# Fitting a Minibinder to a YlxR Family Protein

A single phenylalanine sits among the lysines and glutamates of a largely helical site on the target, a YlxR family protein from Mycoplasmatota. The binder facing it is a helical miniprotein of 83 residues.

Target sequence: MKNEINYTRKCIATNQIVPINQLVRFDFVRSTNTVTLDLQKDKKGRGAYFIPATKNWELICKSRALNRTFKANISKETYEELFKQLQEVLHEQEK

Starting binder sequence: QQEEEDMADLYEFLQSPALQKWAKENPDKYKENKEKAKAFAKKQGIPEKRAFGMQMMMSKPYDDWRAEMAKKKGKKGKKQQQQ

The two are predicted to dock like this:
Amino acid sequence: MKNEINYTRKCIATNQIVPINQLVRFDFVRSTNTVTLDLQKDKKGRGAYFIPATKNWELICKSRALNRTFKANISKETYEELFKQLQEVLHEQEK
Amino acid sequence: QQEEEDMADLYEFLQSPALQKWAKENPDKYKENKEKAKAFAKKQGIPEKRAFGMQMMMSKPYDDWRAEMAKKKGKKGKKQQQQ
Repeated sequence: MKNEINYTRKCIATNQIVPINQLVRFDFVRSTNTVTLDLQKDKKGRGAYFIPATKNWELICKSRALNRTFKANISKETYEELFKQLQEVLHEQEK
Repeated sequence: QQEEEDMADLYEFLQSPALQKWAKENPDKYKENKEKAKAFAKKQGIPEKRAFGMQMMMSKPYDDWRAEMAKKKGKKGKKQQQQ
């Protein structure tokens, strides 16, 4: 992780705008149509972000928010793989 | 609001013939998904049914169930009498 200016992004699940250090980044590469989890925030593709609460992941899956955000067909297998990786970072949403 | 409606749909799916049929045809995958859901539920402190619904949202039986529900709702507009 580098010394970067802390900035804000919109959570694609809730539309809340929060500092980047409170968000998990997805990285999309259009040439390969791949979405991966970018915990280090150092990948070069198109980014999408969400607050890593269990409820927010549920909303993303039900609405296929990654497909809508990236304007691409993202496979079910990709969502399953992302969910596996997210198990370690998801938390019950605190109000 | 939308969230509560979505949870009701997942619970109906978990009791559906589509899931039961798939479970008979794929017993190893069903067991694997239930075990993953148990682990997730314990870690998150959420009900196992909710976790299992989340585990199954990307599954073929969920898609089949959704398609069947859309077919039955082909008669939406059949009113509930509001008297």

Every structure and every gain or loss of binding described here comes from computation, and none has been checked by experiment. Each mutant is made from the best design so far and compared with it. All substitutions are in the binder.

## 1. Aspartate 63 to glutamine

Asp63, in the binder's fifth helix, forms a salt bridge with the target's Lys76. Changing it to glutamine is predicted to weaken binding greatly, and the mutant cannot be placed reliably on the target. A neutral amide cannot replace the ion pair, which probably helps to secure this edge of the interface.

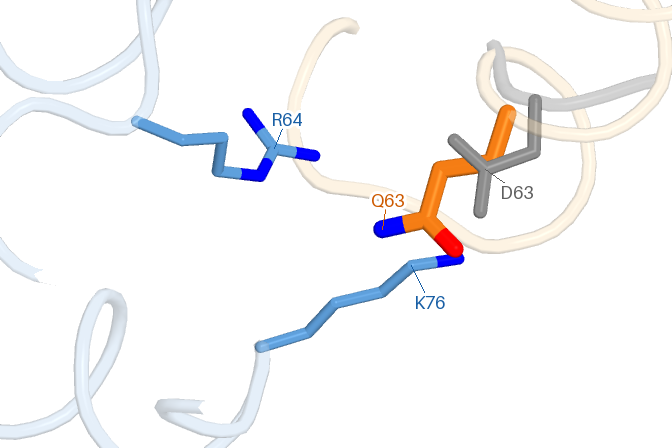
Aspartate 63 to glutamine, overlaid on the earlier pose near Arg64 and Lys76, with the old side chain gray, the new one orange and target residues blue. Here and below, any dashes link polar atoms that lie close in one sampled model; the text follows the consensus of the predictions, so the two can differ.

## 2. Methionine 58 to tryptophan

From a binder loop, Met58 nestles against the target's Cys61, Arg64, Lys76, Tyr79 and Glu80. Tryptophan is predicted to weaken binding severely. No dependable arrangement emerges, perhaps because a rigid double ring cannot follow contours that suit a slender, flexible chain.

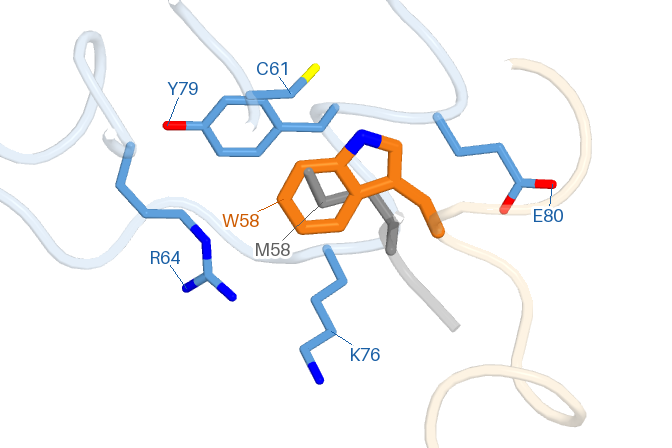
Methionine 58 to tryptophan, with target Cys61, Arg64, Lys76, Tyr79 and Glu80.

## 3. Methionine 7 to phenylalanine, arginine 50 to glutamine

Met7, in the first helix, has no lasting contact with the target. Arg50, in the fourth, pairs with the target's Glu58 and Glu92, though it lies near the like-charged Lys55. Together the substitutions are predicted to weaken binding sharply, leaving the docking uncertain. Loss of the arginine's charge is the likelier cause, but Phe7 may contribute.

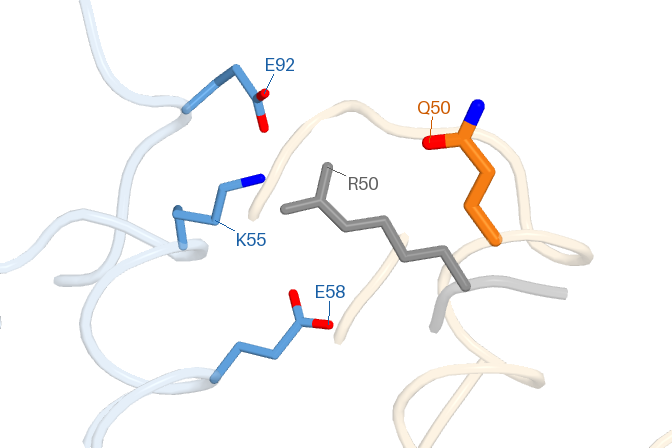
Arginine 50 to glutamine, overlaid on the earlier pose with target Lys55, Glu58 and Glu92.

## 4. Aspartate 6 to glutamate, leucine 10 to arginine

In the first helix, Asp6 makes a backbone hydrogen bond with the target's Lys62, and Leu10 grazes its Glu58. Predicted binding is essentially unchanged, so neither substitution is kept. Glu6 and Arg10 form salt bridges with those respective partners, but the binder's Phe40 and Gln44 slip off the target's Leu90. The gains and losses may cancel.

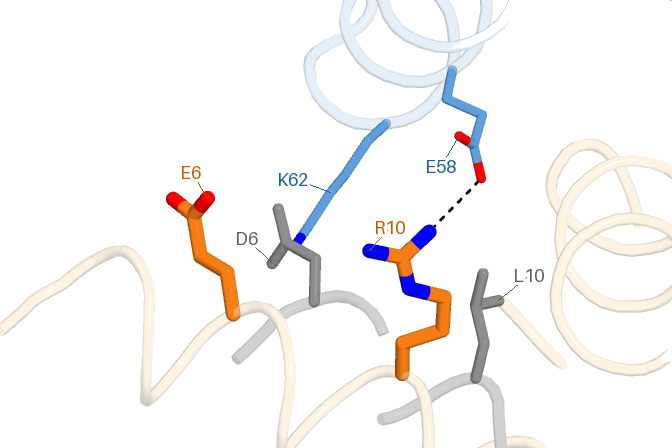
Aspartate 6 to glutamate and leucine 10 to arginine, with target Glu58 and Lys62.

## 5. Glutamate 3 to isoleucine, leucine 10 to lysine, isoleucine 46 to glutamate, glutamine 55 to valine

Glu3, in the first helix, forms a salt bridge with the target's Lys55. The others only brush the target: Leu10 at Glu58, the loop residue Ile46 at Thr54 and Glu92, and Gln55 at Phe83. This combination is predicted to weaken binding greatly and yields no trustworthy complex. Repulsion between the new Glu46 and the target's Glu92 is one possible cause among several.

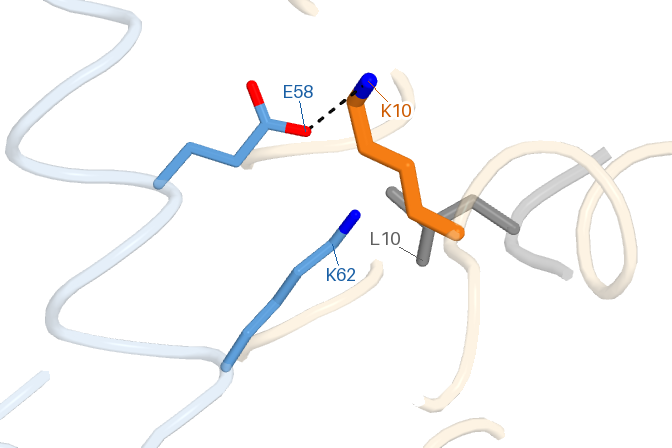
Leucine 10 to lysine, with target Glu58 and Lys62.

## 6. Glutamine 44 to histidine

Gln44, in the third helix, hydrogen-bonds to the target's Thr54 and to the backbone of Leu90 and Glu92, and also rests on Leu90. Histidine is predicted to weaken binding, and the binder's position becomes unclear. A stiff, polar ring may fit poorly against this target loop.

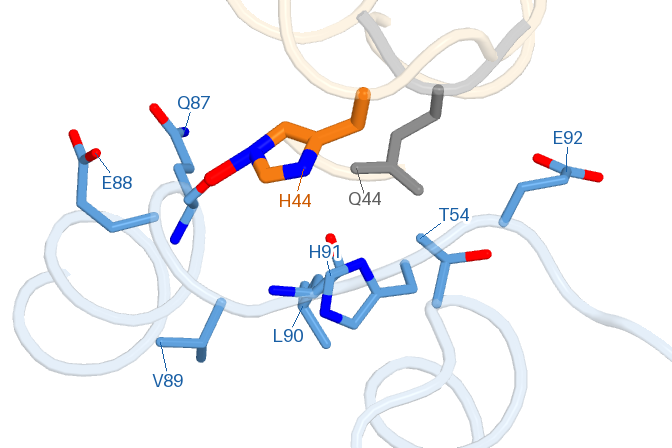
Glutamine 44 to histidine, with target Thr54 and the stretch from Gln87 to Glu92.

## 7. Lysine 36 to histidine, lysine 43 to tyrosine, isoleucine 46 to valine, aspartate 63 to glutamate

In the third helix, Lys36 lies near the target's like-charged Lys84, while Lys43 bonds to the Gln87 backbone and pairs with Glu88. Ile46 skims the target's Thr54 and Glu92, and Asp63 pairs with its Lys76. The mutant is predicted to weaken binding drastically, with no settled placement. Keeping a negative charge at 63 is not enough here, although any of the substitutions could be responsible.

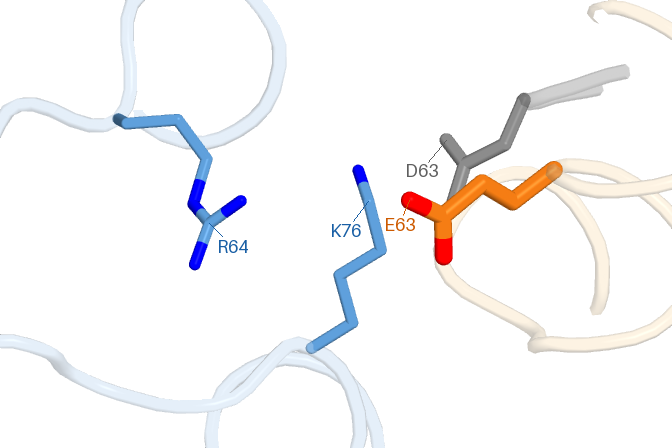
Aspartate 63 to glutamate, with target Arg64 and Lys76.

## 8. Glutamate 3 to tyrosine, leucine 10 to phenylalanine, phenylalanine 40 to leucine, lysine 43 to serine

Phe40, in the third helix, lies against the target's Thr54, Phe83, Gln87 and Leu90. Glu3 engages the target's Lys55, Leu10 grazes Glu58, and Lys43 holds Gln87 and Glu88. Predicted binding stays about level, and the mutant is set aside.

The binder shifts. Tyr3 meets the target's Lys55, Glu58 and Leu59, and Phe10 leans on Lys62. Meanwhile Leu40 retains only Phe83, Ser43 loses its hold, and Gln44 lets go of Thr54 and Leu90. Added contact along the first helix apparently offsets losses along the third.

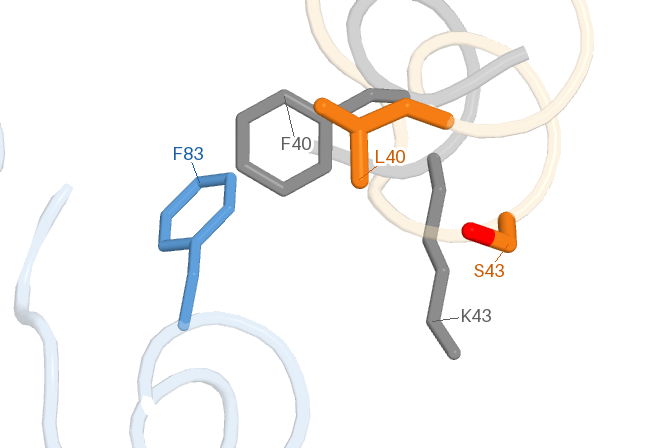
Phenylalanine 40 to leucine and lysine 43 to serine near target Phe83, with the old binder overlaid on the new pose.

## 9. Methionine 58 to proline

The binder's Met58 fills the space bordered by the target's Cys61, Arg64, Lys76, Tyr79 and Glu80. Proline is predicted to weaken binding and gives no reliable docking. It is short and constrains the backbone, so this result and the tryptophan one suggest a need for both reach and flexibility.

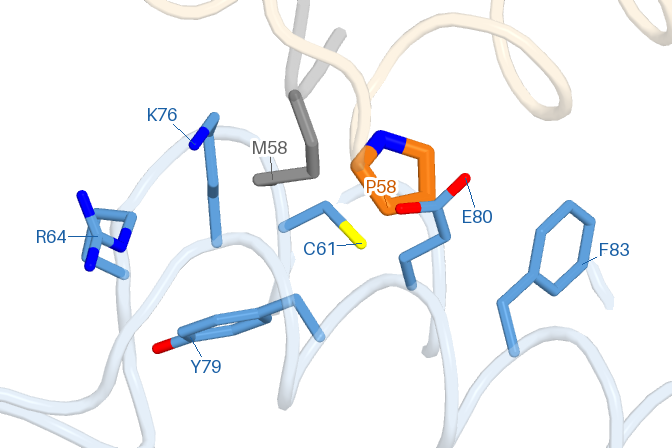
Methionine 58 to proline, with target Cys61, Arg64, Lys76, Tyr79, Glu80 and Phe83.

## 10. Phenylalanine 40 to tyrosine, aspartate 63 to tyrosine

Phe40 covers the target patch around Phe83 and Leu90, and Asp63 pairs with the target's Lys76. The double substitution is predicted to weaken binding greatly, and the complex is poorly defined. Losing the charge at 63 could suffice, as in the first mutant, so the effect of a hydroxyl at 40 is unknown.

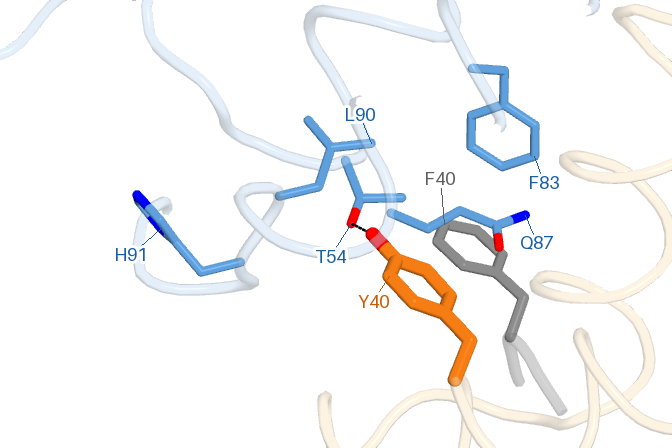
Phenylalanine 40 to tyrosine, with target Thr54, Phe83, Gln87, Leu90 and His91.

## 11. Glutamate 3 to proline, lysine 36 to valine

Glu3 is attracted to the target's Lys55, whereas Lys36 faces a like charge in its Lys84. This pair is predicted to weaken binding. Pro3 makes no lasting contact, and Val36 just reaches the target's Gln87. Gln44 also loses its bonds to the target's Thr54 and Glu92, and Met58 leaves Glu80. These losses seem to outweigh any relief of repulsion.

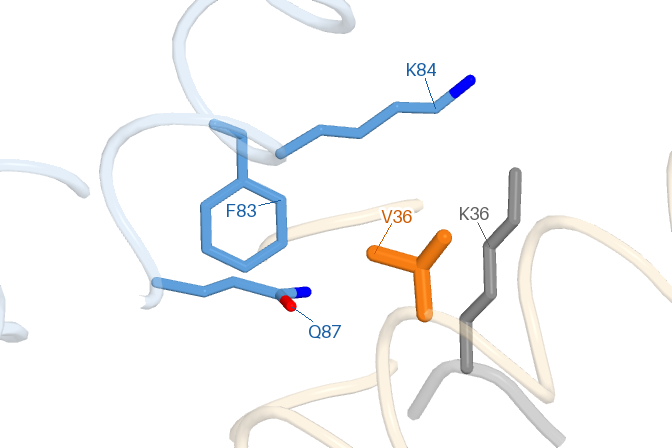
Lysine 36 to valine, with target Phe83, Lys84 and Gln87.

## 12. Methionine 56 to phenylalanine

Met56, in the fourth helix, has no persistent contact with the target. Phenylalanine is predicted to strengthen binding, and this mutant becomes the best design so far.

The ring makes no steady contact either, but the binder repositions. Its Gln55 gains a hydrogen bond to the target's Gln87, while Arg50 parts from Glu92 and Met58 from Glu80. These contacts do not clearly explain the gain, which may come from packing within the binder.

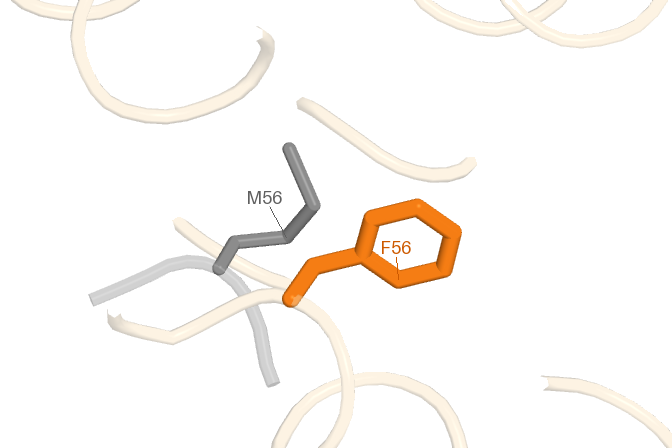
Methionine 56 to phenylalanine, with no target residue close enough to draw.

## 13. Glutamate 3 to aspartate, lysine 43 to glutamine, glutamine 44 to arginine, methionine 57 to alanine

Glu3 now only grazes the target's Lys55. Lys43 bonds to the target's Glu88 backbone, and Gln44 to Thr54 and the backbone of Leu90 and His91. Met57, in the fourth helix, rests on the target's Glu58 and Cys61. The substitutions are predicted to weaken binding severely, leaving no credible placement. Lost packing at 57 and crowding at 44 are plausible but inseparable causes.

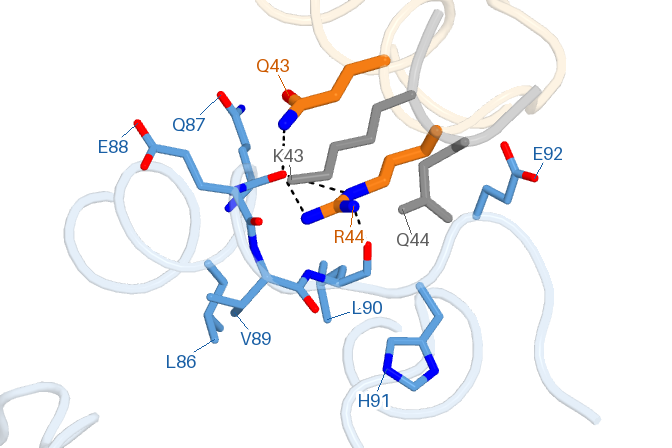
Glutamine 44 to arginine and lysine 43 to glutamine, with target residues Leu86 through Glu92.

## 14. Glutamate 3 to lysine

Glu3 makes only glancing contact with the target's Lys55. Reversing its charge is predicted to weaken binding. Lys3 finds no steady partner, so direct contacts explain little. Longer-range repulsion from the target's lysines may matter.

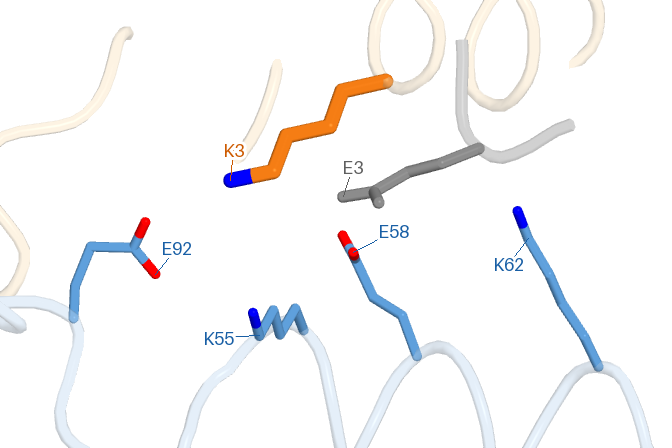
Glutamate 3 to lysine, with target Lys55, Glu58, Lys62 and Glu92.

## 15. Lysine 36 to alanine, lysine 43 to arginine, glutamine 44 to leucine, lysine 73 to arginine

Lys36 brushes the target's Lys84 and Gln87, and Lys43 bonds to its Glu88 backbone. Gln44 hydrogen-bonds to the target's Thr54, Leu90 and His91, while Lys73, in the fifth helix, has no regular partner. The set is predicted to strengthen binding and joins Phe56 in the best design so far.

Ala36 just touches the target's Gln87, Arg43 bonds to that residue's backbone, and Leu44 lies against His91. Arg73 remains unengaged. The binder's Ile46 and Arg50 now meet the target's Glu92 through packing and a salt bridge, respectively. A snugger fit along this loop may repay the glutamine's lost hydrogen bonds, though no single substitution can be credited.

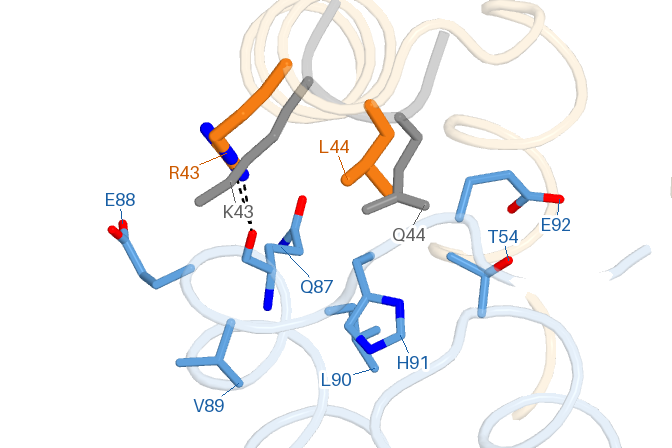
Glutamine 44 to leucine and lysine 43 to arginine, with target Thr54 and residues Gln87 through Glu92.

## 16. Glutamate 3 to arginine, alanine 36 to leucine, phenylalanine 40 to histidine, arginine 43 to tyrosine

Glu3 has no stable contact at this stage. Ala36 grazes the target's Gln87, Arg43 bonds to that backbone, and Phe40 covers Thr54, Phe83, Gln87 and Leu90. A large weakening of binding is predicted, and the docking is unresolved. Polar histidine may suit the greasy patch poorly, but a positive charge at 3 and tyrosine at 43 have also appeared in weaker predictions.

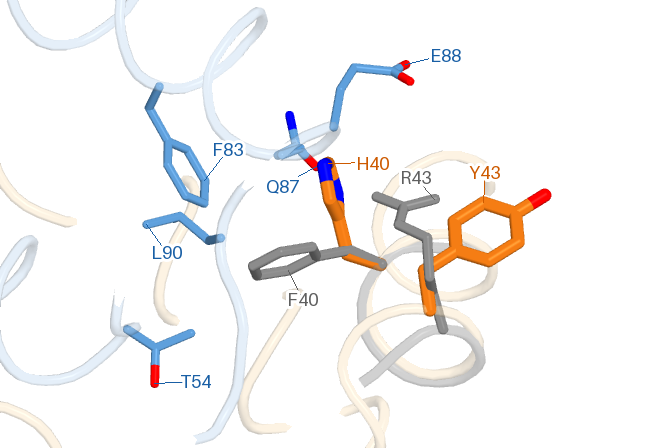
Phenylalanine 40 to histidine and arginine 43 to tyrosine, overlaid on the earlier pose with target Thr54, Phe83, Gln87, Glu88 and Leu90.

## 17. Asparagine 33 to lysine, alanine 37 to glycine

Neither Asn33 nor Ala37, both in the third helix, touches the target consistently. The pair of substitutions is predicted to strengthen binding and is retained. Lys33 forms a salt bridge with the target's Glu80, while Gly37 makes no lasting contact. The added ion pair is the natural explanation, although the glycine's share is untested.

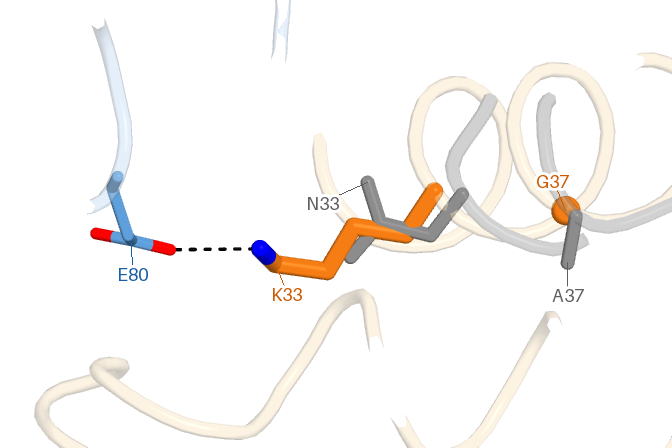
Asparagine 33 to lysine and alanine 37 to glycine, with target Glu80.

## What the target asks of a binder

Mutant 17 is the best design overall, carrying Lys33, Ala36, Gly37, Arg43, Leu44, Phe56 and Arg73. It is predicted to bind far more strongly than the starting design, with a confidently modelled interface.

Final binder sequence: QQEEEDMADLYEFLQSPALQKWAKENPDKYKEKKEAGKAFAKRLGIPEKRAFGMQFMMSKPYDDWRAEMAKKRGKKGKKQQQQ

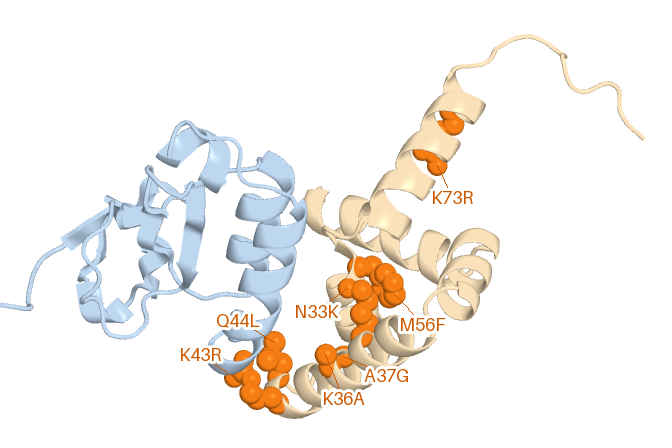
The final complex, with the target pale blue, the binder pale orange and side chains that differ from the start as orange spheres.

The predictions favor a hydrophobic center. The binder's Phe40 and Met54 cover the target's Phe83, and the flexible Met57 and Met58 meet its Cys61, with Met58 also reaching Tyr79. Along the target's stretch from Gln87 to Glu92, they favor hydrogen bonds from Arg43 and Gln55 alongside nonpolar packing from Leu44 and Ile46. Phenylalanine at 56 helps, apparently indirectly.

Around this center, the favored charges complement the target's. The binder's Asp63 pairs with Lys76, Arg50 with Glu58 and Glu92, Lys33 with Glu80, Glu32 with Lys84, and Asp6 with Lys62. Added salt bridges need not help when packing is lost elsewhere.

The clearest things to avoid, each predicted to weaken binding by itself, are glutamine at 63, tryptophan or proline at 58, histidine at 44 and lysine at 3. Neutralizing Arg50, shortening Met57 or making Phe40 more polar also looks unfavorable, though these changes appear only in combination with others.